Designing an antibody Fv against a MerR family regulator

The site on this MerR family DNA-binding transcriptional regulator, from Planctomycetota, posed a problem of mixed chemistry. Its helices placed leucine and methionine side chains beside charged glutamates, and the adjoining loops offered backbone groups for hydrogen bonding. A binder had to cover the nonpolar surface without burying polar groups that had no partner.

Target sequence: MLGLEAFVRVKQAAAMLGVSPNTIRAWGADGKIPEYRHPVNNYRLYKLADLEKLLRQLEKSVSRISPTERRPKSR

Starting Fv: VH: QVQLVQSGGGLVKPGGSLRLSCAASGFTFSKQRMSWIRQAPGKGLEWVSDIYQDGNKKEYADFVKGRLTISRDNVKNSMYLHMNSLRVEDTAVYYCARNFVGFDVWGQGTLVTVSA VL: EIVMTQSPGTLSLSPGETATLSCRASQMIEFNFVAWYQQRRGQAPRLLIYGASNRYTDTPDRFRGSGSGTDFILTISRLEPEDFAVYYCQYYGSPPLTFGQGTKLEIK

The predicted pose of the binder on its target:
Amino acid sequence: MLGLEAFVRVKQAAAMLGVSPNTIRAWGADGKIPEYRHPVNNYRLYKLADLEKLLRQLEKSVSRISPTERRPKSR
Amino acid sequence: QVQLVQSGGGLVKPGGSLRLSCAASGFTFSKQRMSWIRQAPGKGLEWVSDIYQDGNKKEYADFVKGRLTISRDNVKNSMYLHMNSLRVEDTAVYYCARNFVGFDVWGQGTLVTVSA
Amino acid sequence: EIVMTQSPGTLSLSPGETATLSCRASQMIEFNFVAWYQQRRGQAPRLLIYGASNRYTDTPDRFRGSGSGTDFILTISRLEPEDFAVYYCQYYGSPPLTFGQGTKLEIK
């Protein structure tokens, strides 16, 4: 176990969020969720707290978005 | 806002049947694992069943296998507990919950009373 | 199958004091998949702590989870009147998702 915080691997993170493993890898690569690497086998690891924060953000964004008020303004 | 609203409880005689319902809103229901938990009067919490996102994988506590069946309808954003062959010891408040980082969203609870 | 054993069964304290609630797993918990829940009288439970030590959204800072392996602790500092409730620990890593039997925190 790598320290006191719970970590999950890609497959479990994907199952928790209801997305594909490739989506998790892309989110890690894009910095949408912090990604850690196991020091021995280099597996991608994600903290439970970061996954909970992401889900919370997604839920708040969906509840506050309207098509006319919150659309991206940049080209 | 994220919420679970329950319905379908009541009084039933031993051997009877009920269907409990749990309606979800405020989150993408089809992407989340869901659970039923029960609590007999004056007693602690007891996990009953889980259902995975697509409804194909289900898990049950040993005490309810064969009598209680979990299901979900991802179009209606609803989960159900189909209860059959009810016994007096099944008397409890039944909660639905989202299973994410633990049971992070709970319904209000539905009382099921099994009494002769 | 993992059994979660809570102690004490009942804890009698006054507002302002610090409560320490214990939960022991029957075997080592992989990834510290331990959660703590509060249930006030007549209400549904609510999640306080997940992953042994992470406070869930809106959990006050006075609630702290700690521990690893088989021994887990919930500490509630500066008890408020609304904190007098029943607390459950839970293993949620893999089915069966067992709860401890609960600790009732009551006003002295």

HC and LC denote the binder's heavy and light chains, and numbering is sequential along each chain shown, with no antibody scheme applied. All structures and outcomes here were computed, and none was measured by experiment.

In the starting model, HC Phe100 lay against target Met16, Leu17, Leu51, Glu52 and Leu55, while HC Arg98 formed a salt bridge with target Glu59. LC Tyr50 and Thr57 hydrogen-bonded to target Glu52, and LC Phe33 rested on target Val8 and Leu48. Each design was made from, and compared with, the best one so far, called the parent.

1. The affinity of HC F27D + HC Q53W + LC G51D was estimated to be far lower than the parent's. HC Phe27 had packed against target Glu59, HC Gln53 had hydrogen-bonded to the backbone of target Ala15, and LC Gly51 had grazed target Ala6 and Leu48. The design could not be placed reliably. An aspartate near Glu59 might have been repelled, but the three replacements could not be separated.

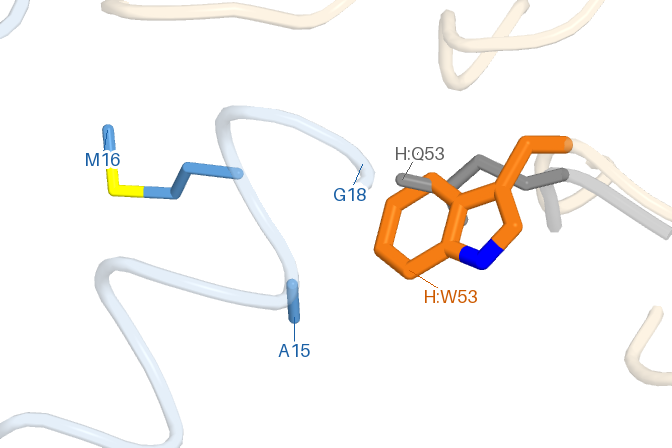
HC Q53W laid onto the parent's pose near target Ala15, Met16 and Gly18, with the old side chain gray, the new one orange and target residues blue. In every panel, a dashed line is a polar contact in that particular model; the discussion ignores those that don't recur across predictions.

2. The short version for HC Q32I + HC Q53V: much worse predicted binding. HC Gln32 had lightly touched target Met16, Leu17 and Leu55, so isoleucine was chemically plausible there, yet no dependable pose emerged. Valine could not reproduce a side-chain hydrogen bond to target Ala15, which may have contributed.

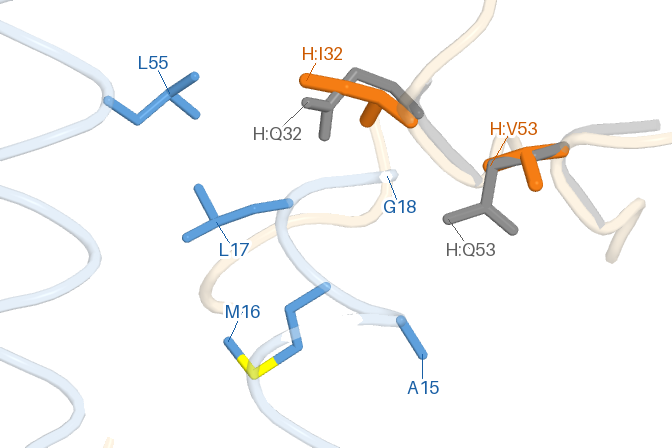
HC Q32I and HC Q53V laid onto the parent's pose beside target Ala15, Met16, Leu17 and Leu55.

3. The LC F33Y design was dropped, with far weaker predicted binding. The phenyl ring had covered target Val8 and Leu48, and adding a single hydroxyl left the model without a convincing pose. The hydroxyl may have been poorly accommodated in this parent, although no new contacts were available to show why.

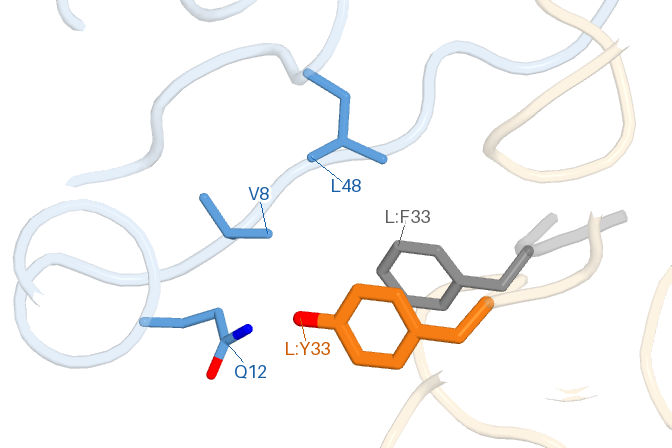
LC F33Y with target Val8, Gln12 and Leu48.

4. Carrying HC R98N + LC F31L + LC F33I, the binder was predicted to bind far worse than the parent, and its placement became uncertain. Asparagine could not keep the salt bridge to target Glu59. The LC also lost two rings, Phe31 at the edge of target Ala6 and Phe7, and Phe33 on target Val8 and Leu48. Any of these losses could have mattered.

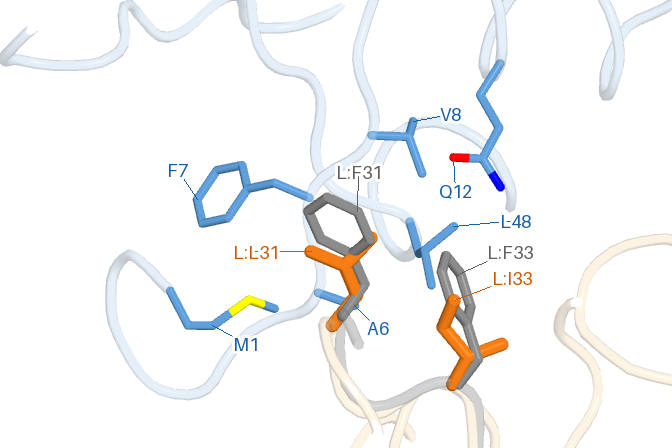
LC F31L and LC F33I laid onto the parent's pose near target Ala6, Phe7, Val8 and Leu48.

5. For LC F33Y + LC Y92F, the estimated affinity was higher than the parent's, and this design became the new parent. LC Tyr33 kept the packing on target Val8 and Leu48 and added a hydrogen bond to the backbone of target Phe7. LC Tyr92 had brushed target Leu48, whereas Phe92 made no lasting contact. Since F33Y alone had fared badly, removing the hydroxyl at 92 perhaps helped accommodate the one at 33. Y92F was never tried alone.

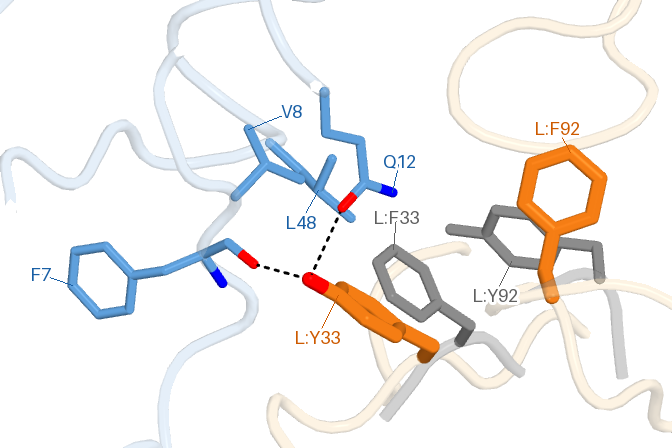
LC F33Y and LC Y92F with target Phe7, Val8, Gln12 and Leu48.

6. HC T28S + LC Y33F + LC G51V came down to a prediction of much worse binding, with no trustworthy pose. HC Thr28 had made no steady contact. The return to phenylalanine removed the hydroxyl available to the target Phe7 backbone, and valine added bulk where LC Gly51 had skimmed target Ala6 and Leu48. Either LC replacement was a reasonable suspect.

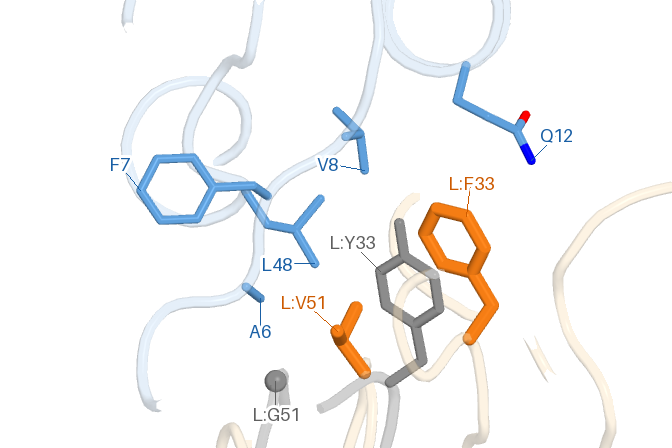
LC Y33F and LC G51V beside target Ala6, Phe7, Val8 and Leu48.

7. HC T28A + HC D54E + LC G93R was a keeper, predicted to bind better, and all three replacements went forward. None of these positions held a steady contact with the target before or after, so direct contacts did not explain the gain. An effect on loop shape or overall charge was possible.

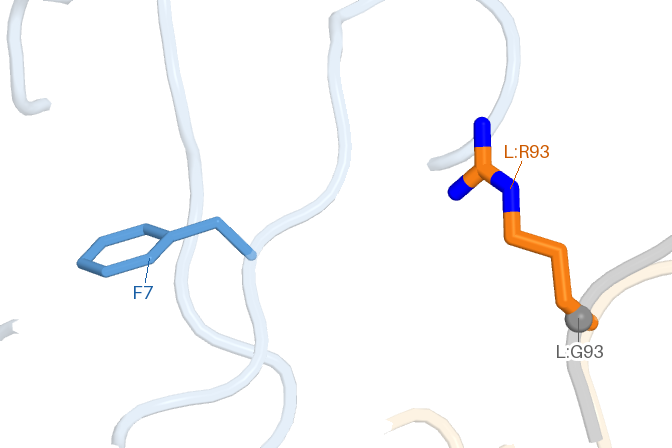
LC G93R with target Phe7.

8. With LC Y50F, the binder was expected to bind worse than the parent. Phenylalanine packed on target Leu48, Ala49 and Glu52 just as tyrosine had, but HC Arg33 lost its contact with target Met16. The hydroxyl may have suited the acidic surroundings, although the starting model's hydrogen bond from LC Tyr50 to target Glu52 was not evident in this parent.

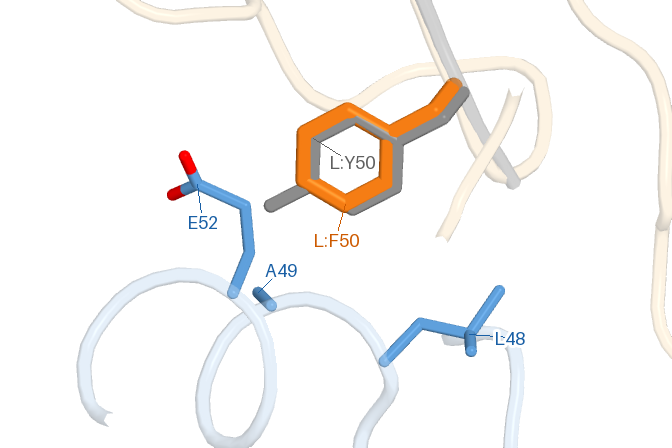
LC Y50F against target Leu48, Ala49 and Glu52.

9. The affinity of HC R33F + LC N54R + LC Y56R was estimated to fall far below the parent's. HC Arg33 had packed on target Met16, LC Asn54 had lain at the margin of target Glu5 and Ala49, and LC Tyr56 had packed on target Glu52. Arginines near glutamates might seem complementary, but this combination gave no credible pose, and no single replacement could be blamed.

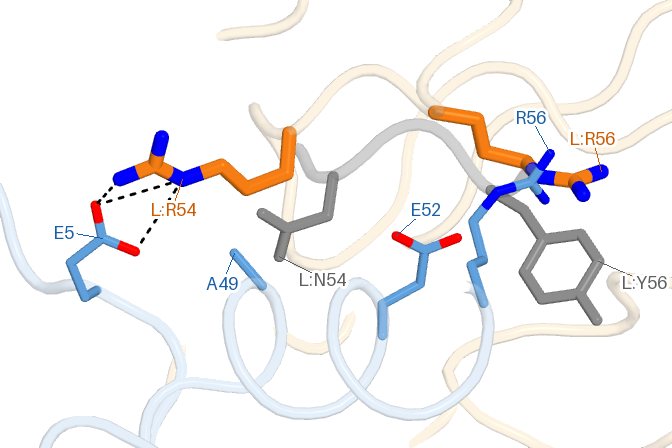
LC N54R and LC Y56R near target Glu5, Ala49, Glu52 and Arg56.

10. In short, LC Y50R meant much worse predicted binding. The tyrosine had spanned target Leu48, Ala49 and Glu52, and with arginine the complex could not be modelled confidently. Any attraction to Glu52 apparently failed to make up for losing a rigid ring over the nonpolar residues.

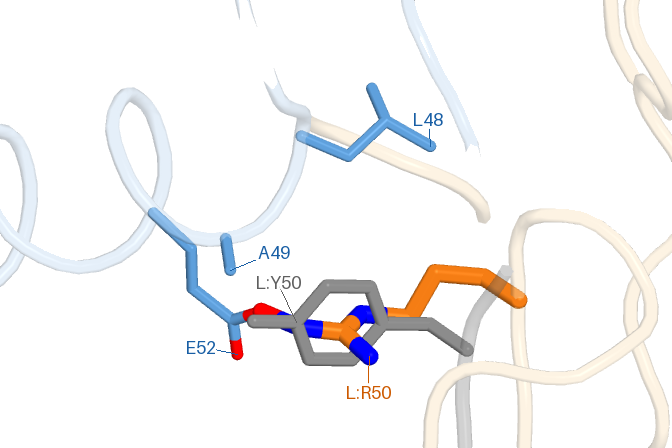
LC Y50R beside target Leu48, Ala49 and Glu52.

11. HC F100M + LC Y33I + LC G51L was discarded, its predicted binding far weaker. Flexible methionine replaced the ring seated among target Met16, Leu17, Leu51, Glu52 and Leu55. Isoleucine removed the LC Tyr33 ring and its bond to the target Phe7 backbone, while leucine may have crowded target Ala6 and Leu48. No reliable pose remained, suggesting that hydrophobicity without the matching shape was not enough.

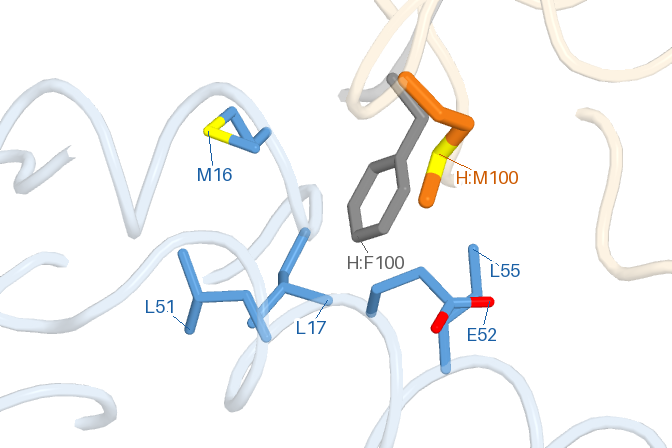
HC F100M laid onto the parent's pose among target Met16, Leu17, Leu51, Glu52 and Leu55.

12. Carrying HC R98Y, the binder was computed to bind far worse than the parent and had no well-defined pose. This replacement isolated the arginine that paired with target Glu59. Neutral tyrosine, like the asparagine in design 4, could not form a salt bridge, so the charge pair probably helped anchor the HC.

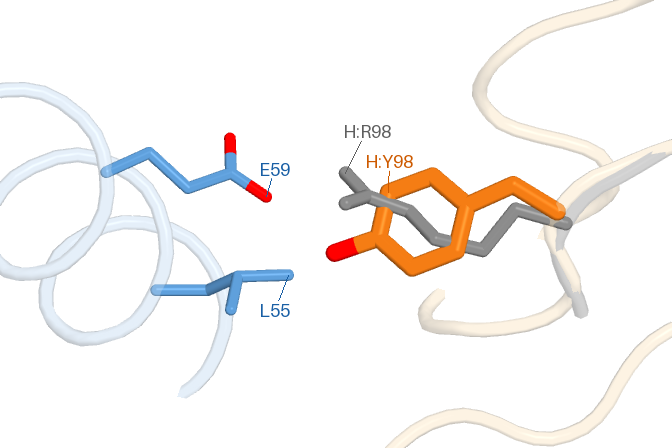
HC R98Y laid onto the parent's pose near target Leu55 and Glu59.

13. The estimated affinity of HC F27K + LC F31Y was much lower than the parent's. HC Lys27 gave up the packing on target Glu59, formed no salt bridge in its place, and only grazed target Val62. LC Phe31 had packed on target Phe7, but Tyr31 merely brushed Glu5, Ala6 and Phe7. HC Lys31 also lost its backbone hydrogen bond with target Gly18, and HC Arg33 left target Met16, consistent with a general loosening.

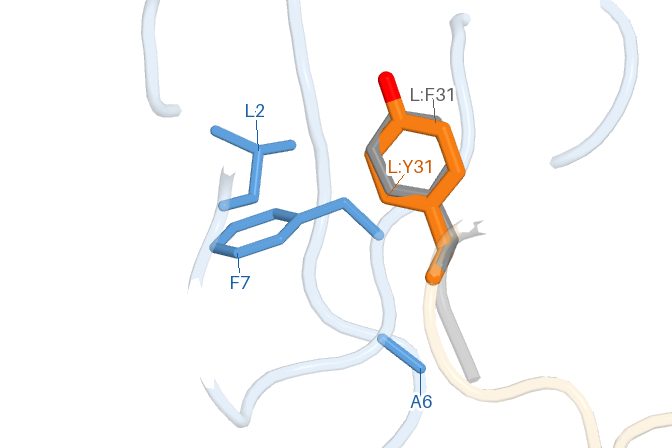
LC F31Y with target Leu2, Ala6 and Phe7.

14. The short version for HC K31Q + LC N32I + LC Y33R: predicted to bind far more weakly, with the pose unresolved. In the parent, these positions had hydrogen-bonded to the target backbone at Gly18, Leu4 and Phe7, respectively. The HC bond used main-chain atoms and could in principle have survived. The loss of the LC Asn32 amide, or of the Tyr33 ring on target Val8 and Leu48, seemed a likelier cause.

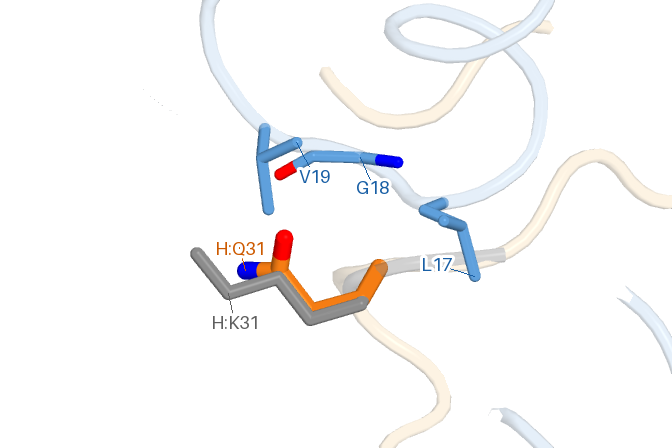
HC K31Q laid onto the parent's pose beside target Leu17, Gly18 and Val19.

15. HC N99L was kept as the new parent, with better predicted binding. Neither asparagine nor leucine touched the target steadily, but the interface shifted. HC Val2 gained packing on target Glu59, and LC Phe31 on target Leu4 and Glu5. Meanwhile, HC Lys31 lost its backbone bond with target Gly18, HC Gln53 its packing on Gly18, and HC Arg33 its contact with target Met16. Lying between HC Arg98 and Phe100, the leucine may have adjusted how CDR-H3 presented them.

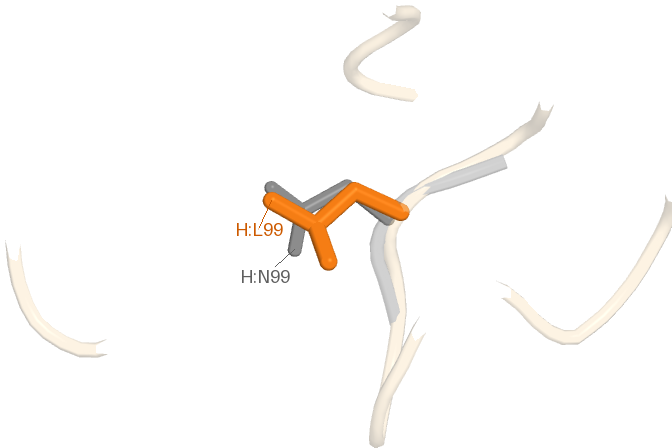
HC N99L, with no target residue close enough to be drawn.

16. With LC Y50F in this newer parent, the binder was predicted to bind far worse. The ring again stayed on target Leu48, Ala49 and Glu52. HC Lys31 and LC Tyr33 gained hydrogen bonds to the target backbone at Gly18 and Phe7, and HC Val101 reached target Leu48, but the HC Val2 and LC Phe31 contacts gained in design 15 disappeared. The hydroxyl had now mattered in two backgrounds, perhaps by influencing how the Fv sat.

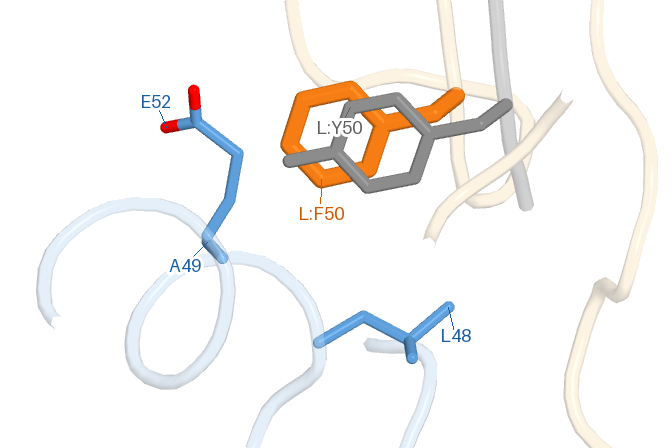
LC Y50F with target Leu48, Ala49 and Glu52.

17. The affinity of LC Y50K was estimated to be far below the parent's. As with arginine, a flexible cation in place of the ring on target Leu48, Ala49 and Glu52 left no reliable pose. Together, the replacements here suggested a need for both the ring and its hydroxyl.

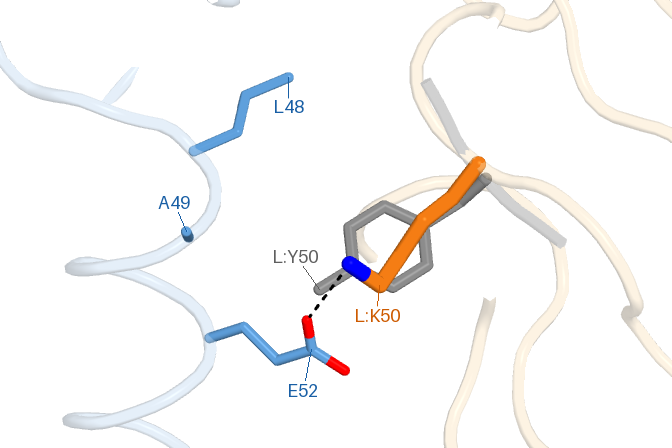
LC Y50K near target Leu48, Ala49 and Glu52.

18. For HC L99H + LC Y33L + LC R93G, the prediction was much worse binding. HC position 99 stayed out of steady contact, and LC position 93 still grazed target Gln12. LC Leu33 packed on target Leu48, whereas Tyr33 had only brushed target Val8 and Gln12 in this parent. LC Phe31 moved from target Leu4 and Glu5 to Phe7 and Leu45, and HC Phe27 left target Glu59. The contacts did not single out a cause.

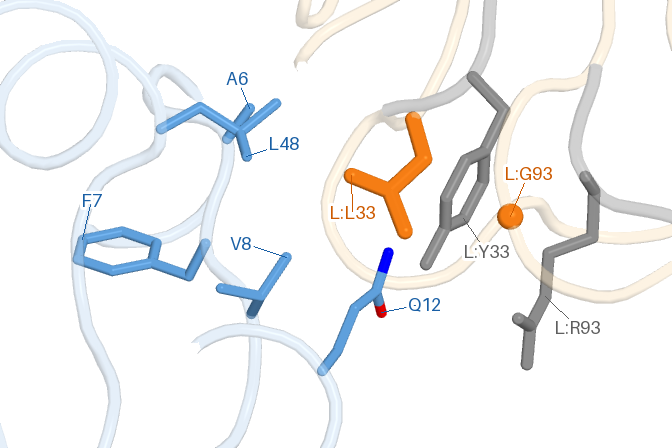
LC Y33L and LC R93G near target Phe7, Val8, Gln12 and Leu48.

The best overall was design 15, which carried HC T28A + HC D54E + HC N99L + LC F33Y + LC Y92F + LC G93R. It was predicted to bind far better than the starting Fv, with moderate confidence in the modelled interface.

Final Fv: VH: QVQLVQSGGGLVKPGGSLRLSCAASGFAFSKQRMSWIRQAPGKGLEWVSDIYQEGNKKEYADFVKGRLTISRDNVKNSMYLHMNSLRVEDTAVYYCARLFVGFDVWGQGTLVTVSA VL: EIVMTQSPGTLSLSPGETATLSCRASQMIEFNYVAWYQQRRGQAPRLLIYGASNRYTDTPDRFRGSGSGTDFILTISRLEPEDFAVYYCQYFRSPPLTFGQGTKLEIK

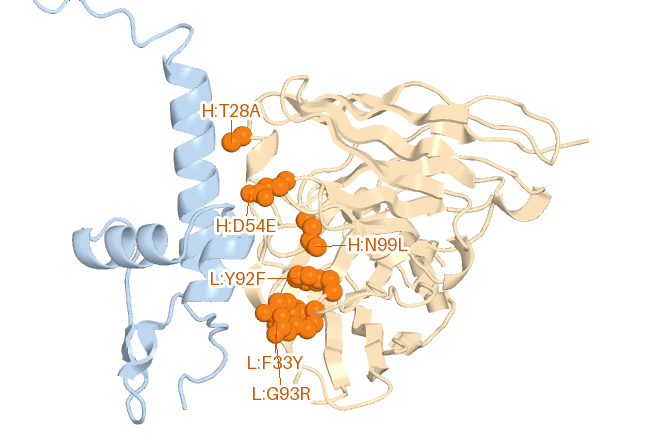
The final complex, with the target pale blue, the binder pale orange and side chains that differ from the start as orange spheres.

The predictions favored a tyrosine at LC 50 over target Leu48, Ala49 and Glu52, and an arginine at HC 98 paired with target Glu59. The best design also retained the HC Phe100 ring on the patch formed by target Met16, Leu17, Leu51 and Leu55, although that position was never varied alone. HC Val2 and Phe27 packed on target Glu59, and HC Val101 and LC Tyr56 on target Glu52. At the edges, LC Phe31 covered target Leu4, Glu5 and Ala6, while the amide residues HC Gln53 and LC Asn32 hydrogen-bonded to the target backbone at Ala15 and Phe7.

Gains came from positions with little direct contact, notably leucine at HC 99, and from LC Tyr33 when paired with LC Phe92. The predictions argued against removing the LC Tyr50 hydroxyl, neutralizing HC Arg98, or trading interface rings for cations simply because a glutamate lay nearby. Enlarging LC Gly51 also fared poorly, though it was only tried alongside other replacements.